The starting design was an antibody Fv directed at the CRISPR-associated protein Csx16 from Pseudomonadota. Its light chain lay across the target's strands, while its heavy chain reached the adjoining loops and the end of a helix.

Target sequence: MTTWFVSRHIGAIEWIKQQPIHIDRFVEHLNVANIQADDIVIGTLPIHLAAEVCQKGAKFYFLSVNVARYQRGTELTCEQLVEQGCSLQPFYIEKL

Starting design: VH: QITLKESGPTLVKPTQTLTLTCTFSGFPLSNSTMAVSWIRQPPGKALEWLASINGKDEKRYNPSLKSRLTVTKDTSKNQVVLTMTNMDPVDTATYYCARRYRFRFDYWGQGTLVTVSS VL: DIQMTQSPSSLSTSVGDRVTITCRASQDILAWLAWYQQKPGKAPKLLIYDADSLESGVASRFSGSGSGTDFTFTISSLQPEDVATYFCQQYVEYPYTFGQGTKLEIK

Structure prediction before any mutation:
Amino acid sequence: MTTWFVSRHIGAIEWIKQQPIHIDRFVEHLNVANIQADDIVIGTLPIHLAAEVCQKGAKFYFLSVNVARYQRGTELTCEQLVEQGCSLQPFYIEKL
Amino acid sequence: QITLKESGPTLVKPTQTLTLTCTFSGFPLSNSTMAVSWIRQPPGKALEWLASINGKDEKRYNPSLKSRLTVTKDTSKNQVVLTMTNMDPVDTATYYCARRYRFRFDYWGQGTLVTVSS
Amino acid sequence: DIQMTQSPSSLSTSVGDRVTITCRASQDILAWLAWYQQKPGKAPKLLIYDADSLESGVASRFSGSGSGTDFTFTISSLQPEDVATYFCQQYVEYPYTFGQGTKLEIK
């Protein structure tokens, strides 16, 4: 069982390291071929990749942040992620 | 119409090997997202997860019991088989098989009480 | 192994009362926690998954909340058919482990 954290943002990486969960692999981009059953994938993924993760029998834990700030050319610090609202939520996603 | 049913002996003697069969219907056991698990409940005690096997034949065992447990499947018969060696009176319990789908146990068999005594 | 500890071990209340049961994990299980109902002589029934999501076909008086290590199960208005043992289960990592259960009775 491998726990993956998927993010390009240094503030998000620092934020997850302060959480009481162990991360085995930090990656900027998820290669779904490396995901095995019972793995945990934490972070933000396109819906089709999240569906592939779930199809492989792995768990997806979605990191939710303020999209406008996270995506608009500035990296949020760990302190800003705490202040702006950051949450983790489980999802099971299937292509219909 | 998803069903699971446990079958096997209800009385075994200490040191004997227990073999239980789970016969299921209404779902395919064909991929990594679908599994059949064995879970036991001693009288008046908490449930204890024993073993799991998924559609890709990946197996998981409770580490405290791993040396005593074997799980196998026969997909042509829709069956999952648990073998537990060296039975002891403390192993007296109701044994369930359950479907694991989306990581939780959404369908359970009725259970079978297995008593271990001389 | 992740230990799941429930409180209380039993309780007795009246029809229509609000019932609260807690579950504590010995380490962070994020939100991968389920609640089951087990009536005497019957198999467990899944009620709540992912800490707060209601399983299809389950009455809306049942709910769950929490994340991390502390989780709560609530029956908003106790009904006679809710007499059962309730228990939590973590599924973040194997071995998957269960709480010892809470026996719920009606006065």

All structures and effects on binding were computed, not measured. Residues are numbered sequentially along each chain, not by an antibody scheme.

Heavy-chain Arg60 and Arg100 formed salt bridges with target Asp38, and heavy-chain Tyr101 and Arg102 engaged target Glu94. Light-chain Leu30, Ala31 and Trp32 covered a largely hydrophobic target patch that included Ile21, Ile40, Tyr61 and Pro90.

The first round put threonine in place of heavy-chain Ser32, isoleucine in place of heavy-chain Arg102, glutamine in place of light-chain Leu30 and arginine in place of light-chain Asp50. Predicted affinity decreased sharply, and no reliable pose emerged. Isoleucine could not reproduce the salt bridge to target Glu94, and glutamine perhaps suited the hydrophobic patch poorly, but these effects could not be separated.

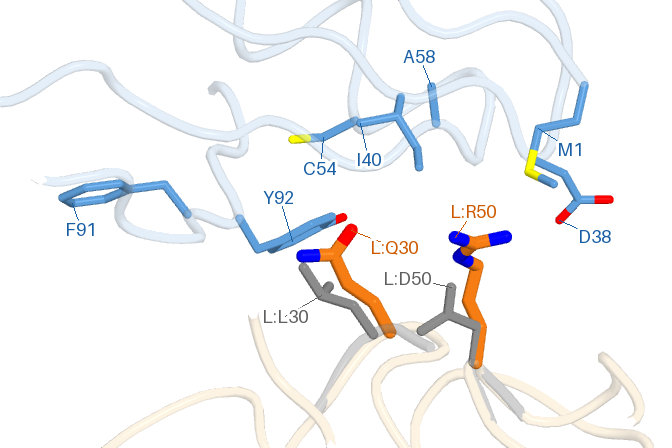
Glutamine and arginine at light-chain positions 30 and 50, with target Ile40 and Tyr92 (old side chains gray, new ones orange, target residues blue). Dashes in these pictures mark polar contacts in a single prediction; the text counts only contacts that most of the models share.

With tryptophan in place of heavy-chain Ser32 and valine in place of heavy-chain Thr33, the second round came out far behind the starting design in the prediction. Its pose was uncertain. The serine had only grazed target Ala37, Lys56 and Gly57, and there may have been too little room for an indole.

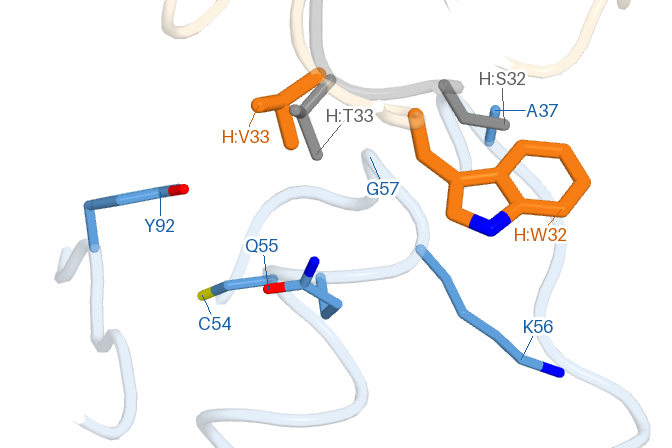
Tryptophan and valine at heavy-chain positions 32 and 33, with target Gln55 and Lys56.

The third round, with histidine in place of heavy-chain Phe103 and threonine in place of light-chain Val92, outperformed the start in silico and became the incumbent. Histidine preserved the packing against target Gly57, Ala58, Lys59 and Tyr92 and added a hydrogen bond to the Ala58 backbone. Because threonine remained as peripheral as valine, the polar ring was the likelier contributor, although it was not tested alone.

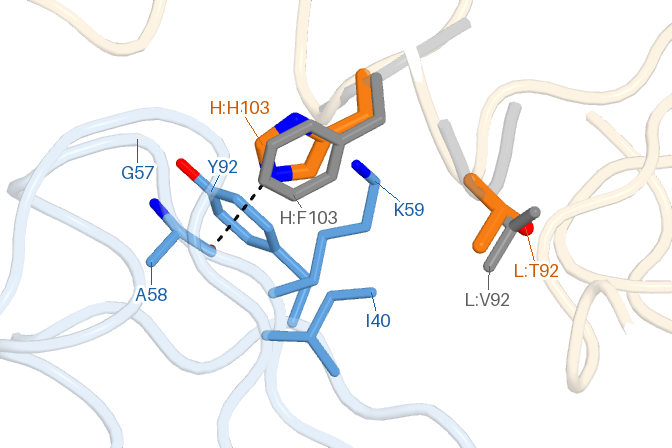
Histidine at heavy-chain position 103 and threonine at light-chain position 92, with target Ala58 and Lys59.

Next came alanine in place of heavy-chain Ser32, aspartate in place of heavy-chain Glu58 and phenylalanine in place of light-chain Tyr94. Predicted affinity increased, and all three were retained. Alanine still rested on target Lys56, aspartate stayed marginal, and phenylalanine lay against target Asp38 without the tyrosine's hydrogen bond. Heavy-chain Arg60 gained a hydrogen bond to the backbone of target Ala37, but other contacts disappeared, including that between heavy-chain Tyr101 and target Glu94, leaving the gain only partly explained.

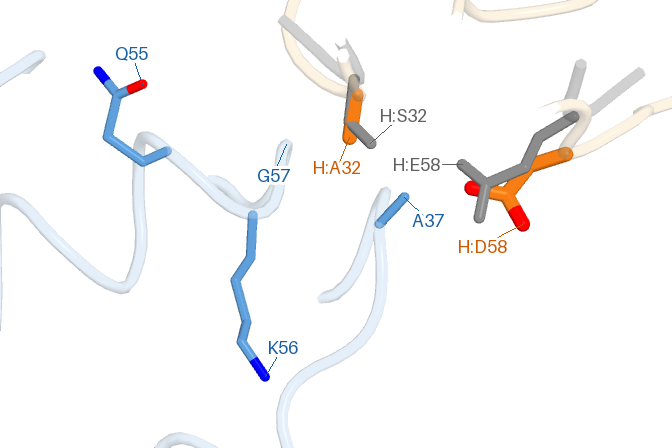
Alanine and aspartate at heavy-chain positions 32 and 58, with target Ala37 and Lys56.

Aspartate in place of heavy-chain Ala32, paired with leucine in place of light-chain Glu93, was strongly disfavored by the calculation. The binder adopted a different pose, in which the aspartate had left target Lys56 and the leucine met target Trp15 and Gln19 instead of Met1. Either change in charge could have prompted the shift.

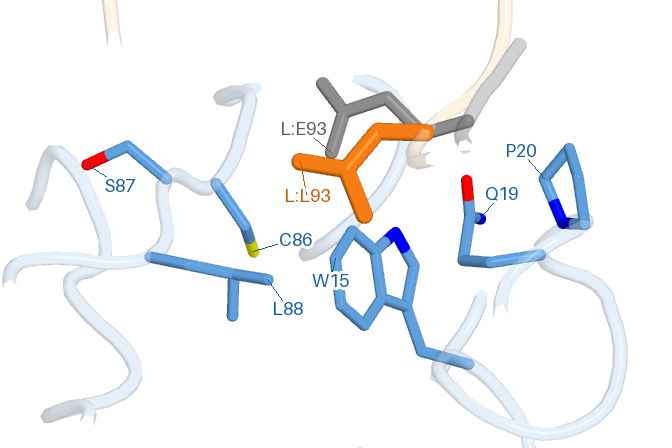
Leucine at light-chain position 93, with target Trp15 and Gln19 and the previous binder superimposed.

The sixth round combined glycine in place of heavy-chain Arg102 with glutamate, leucine and leucine in place of light-chain Ala31, Asp50 and Thr92. Predicted affinity was much lower, and the binder could not be placed with confidence. Glycine removed a side chain that had engaged target Tyr92 and Glu94, while glutamate probably brought an unwelcome charge toward target Tyr61 and Pro90.

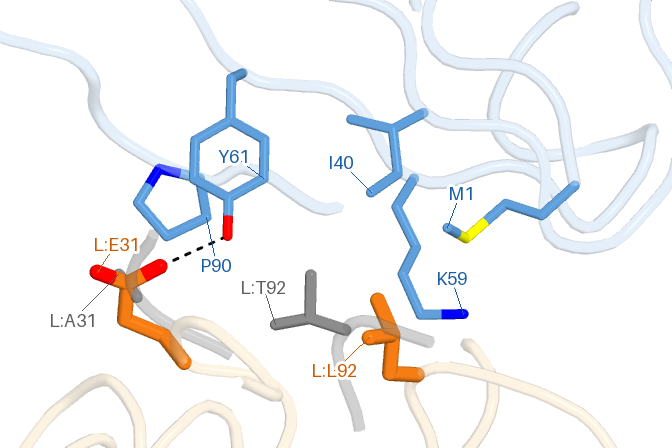
Glutamate and leucine at light-chain positions 31 and 92, with target Ile40, Tyr61 and Pro90.

Valines in place of heavy-chain Thr33 and Met34 left predicted affinity essentially unchanged, so the incumbent stood. Val33 kept the contact with target Gln55 and also reached Tyr92, whereas position 34 stayed out of contact. Heavy-chain Arg102 lost its salt bridge to target Glu94, which may have offset the added packing.

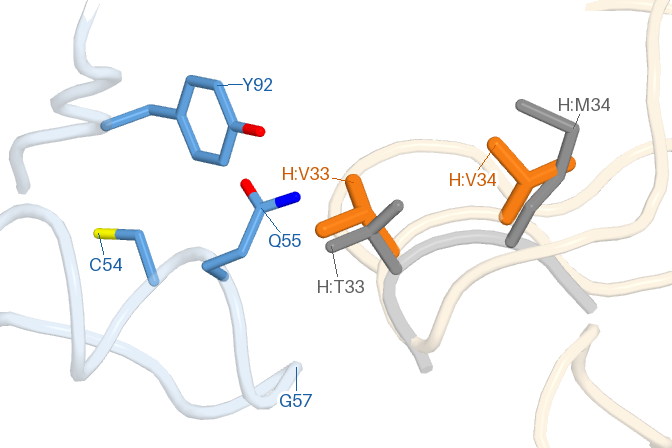
Valines at heavy-chain positions 33 and 34, with target Gln55 and Tyr92.

The eighth round introduced threonine, valine and glycine in place of heavy-chain Asn31, Thr33 and Ala35, with phenylalanine in place of light-chain Trp32. This design came out ahead in the prediction and replaced the incumbent. The smaller ring gave up target Phe60 but retained Ile40, Lys59, Tyr61 and Pro90, and light-chain Leu30 now reached target Ile40, suggesting a closer fit. Valine still met target Gln55, while the threonine and glycine made no lasting contact. Heavy-chain His103 switched its hydrogen bond from the backbone of target Ala58 to that of Gly57, and the salt bridge to target Glu94 was lost. No single mutation could be credited.

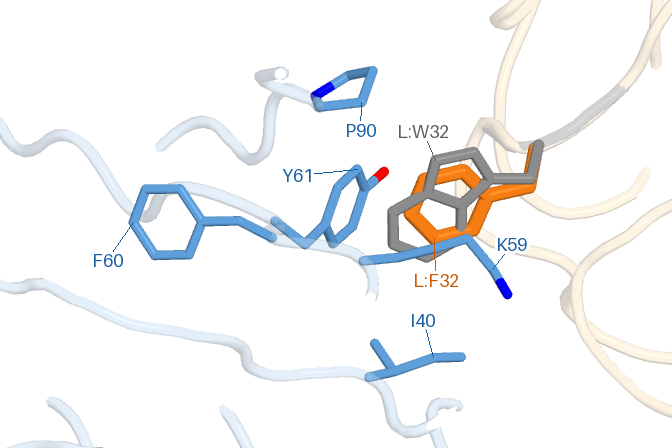
Phenylalanine at light-chain position 32, with target Ile40, Lys59, Tyr61 and Pro90.

With leucine in place of heavy-chain Pro28 and lysine in place of heavy-chain Arg102, the ninth round was about level with the incumbent in silico and was not adopted. Position 28 remained off the interface, and lysine leaned on target Tyr92 as arginine had, consistent with either long, basic side chain serving there.

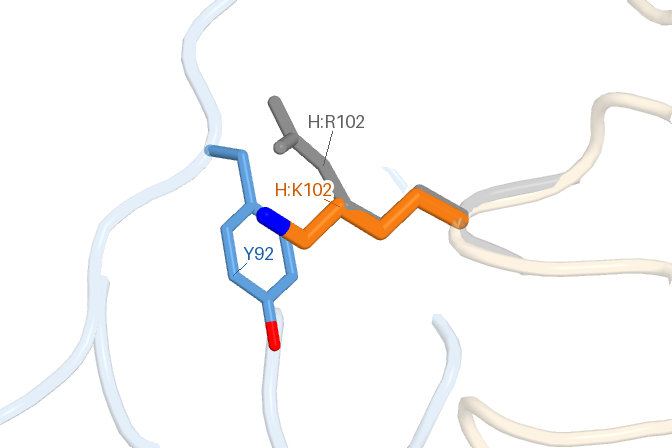
Lysine at heavy-chain position 102, with target Tyr92.

The tenth round placed valine, arginine, leucine and leucine in place of light-chain Ala31, Asp50, Tyr91 and Phe94. It underperformed badly in silico and yielded no dependable pose. The original residues had contacted target Tyr61, Pro90, Lys59 and Asp38, so losing two aromatic rings and reversing a charge plausibly disturbed much of the interface.

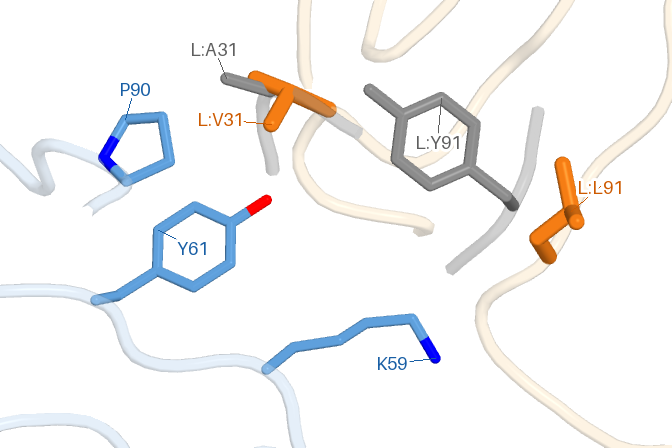
Valine and leucine at light-chain positions 31 and 91, with target Lys59, Tyr61 and Pro90.

Leucine and tyrosine in place of heavy-chain Arg60 and Arg102 were then combined with valine and glutamine in place of light-chain Asp28 and Thr92. Predicted affinity decreased greatly. Leucine touched target Asp38 but supplied neither the salt bridge nor the hydrogen bond to Ala37, and light-chain Phe32 lost target Pro90. New contacts, including a hydrogen bond from the tyrosine to target Gln55, apparently did not compensate.

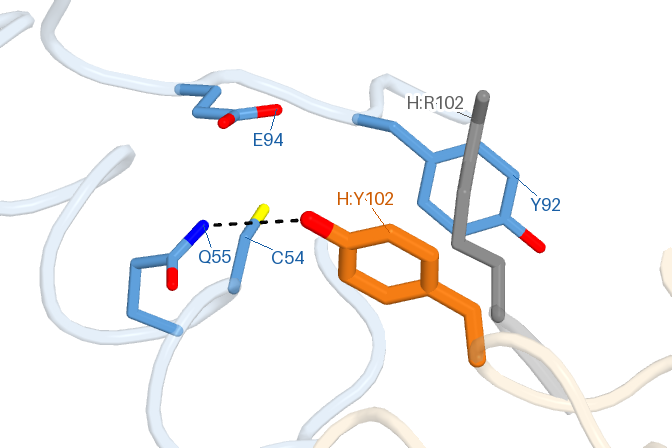
Tyrosine at heavy-chain position 102, with target Cys54, Gln55 and Tyr92.

The twelfth round put glutamate and tyrosine in place of heavy-chain Asp58 and Arg60, and valine in place of light-chain Thr92. The calculation disfavored it heavily. Tyrosine merely brushed target Ala37 and Asp38, and light-chain packing thinned, although light-chain Tyr96 gained a hydrogen bond to Asp38. Since the other two mutations restored peripheral starting residues, losing the arginine was the most probable cause.

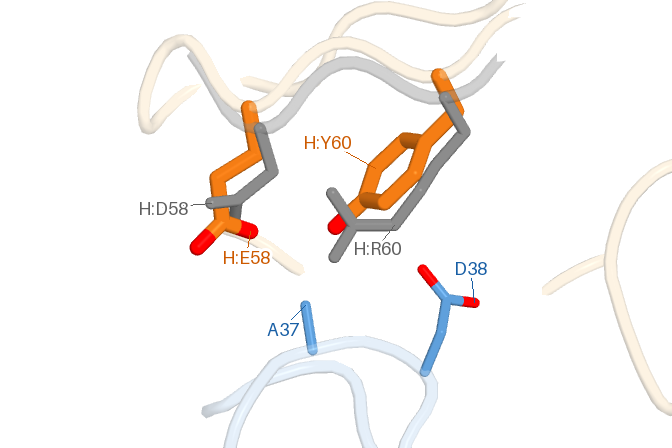
Glutamate and tyrosine at heavy-chain positions 58 and 60, with target Ala37 and Asp38.

For aspartate, leucine and glutamine in place of heavy-chain Ala32, Tyr101 and His103, with valine in place of light-chain Asp28, predicted affinity was far lower. The contacts explained little: glutamine kept the hydrogen bond to target Gly57, and the main loss was between light-chain Ala31 and target Tyr61. Partly burying the aspartate may have been costly.

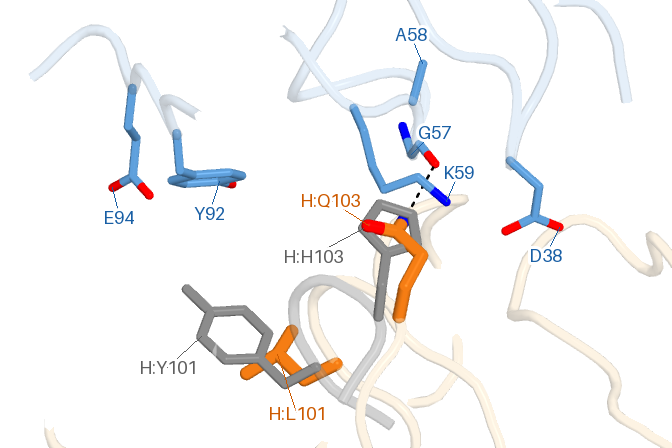
Leucine and glutamine at heavy-chain positions 101 and 103, with target Gly57, Lys59 and Tyr92.

Aspartate, arginine and glutamate in place of heavy-chain Asn54, Asp58 and Arg60 left the fourteenth round far behind in the prediction, without a trustworthy pose. Glutamate at position 60 would be expected to repel target Asp38, and an arginine two residues away evidently did not rescue the design.

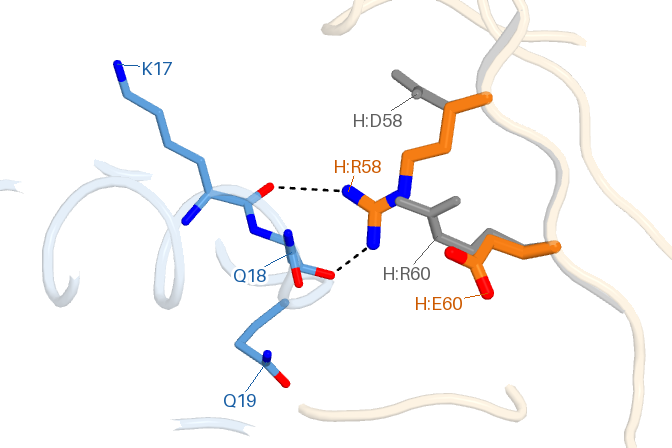
Arginine and glutamate at heavy-chain positions 58 and 60, with target Lys17, Gln18 and Gln19 and the previous binder superimposed.

In the fifteenth round, histidine in place of heavy-chain Asn54 and glycine in place of light-chain Asp50 underperformed by a wide margin in silico. No convincing pose was found. The asparagine had only skimmed target Ala37 and the aspartate had rested against target Pro90, modest contacts that did not account for so large a decline.

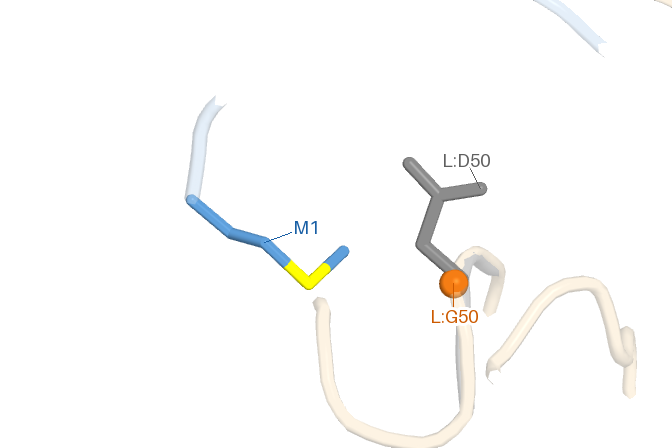
Glycine at light-chain position 50, with target Met1 and the previous binder superimposed.

The best design was therefore that of the eighth round, which also carried the mutations of the third and fourth. Its modelled interface was confident, and its predicted affinity was far higher than the starting design's.

Final design: VH: QITLKESGPTLVKPTQTLTLTCTFSGFPLSTAVMGVSWIRQPPGKALEWLASINGKDDKRYNPSLKSRLTVTKDTSKNQVVLTMTNMDPVDTATYYCARRYRHRFDYWGQGTLVTVSS VL: DIQMTQSPSSLSTSVGDRVTITCRASQDILAFLAWYQQKPGKAPKLLIYDADSLESGVASRFSGSGSGTDFTFTISSLQPEDVATYFCQQYTEFPYTFGQGTKLEIK

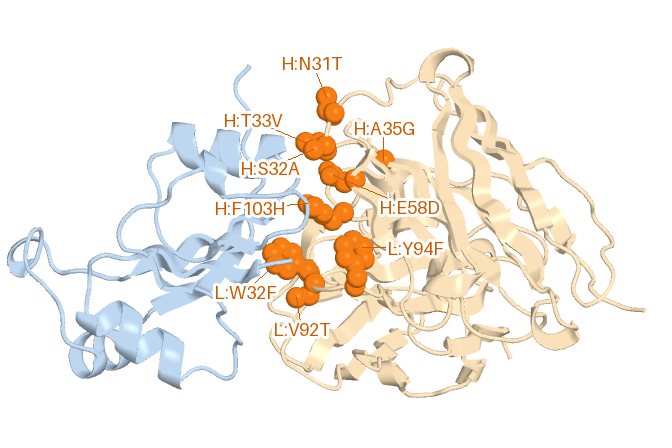
The final complex, with the target pale blue, the binder pale orange and side chains that differ from the start as orange spheres.

Taken together, the predictions favored arginines at heavy-chain positions 60 and 100 facing target Asp38, although only the former was varied. They also favored light-chain Leu30, Ala31 and an aromatic residue at 32 over the target's hydrophobic patch, a small residue at heavy-chain position 32, and a ring able to hydrogen-bond to the target backbone at heavy-chain position 103. The salt bridge to target Glu94 appeared dispensable. The calculation disfavored every design that replaced heavy-chain Arg60 or light-chain Asp50, put a larger or acidic residue at heavy-chain position 32, or made light-chain position 30 or 31 polar. Because mutations always came in groups, each of these preferences remained an inference.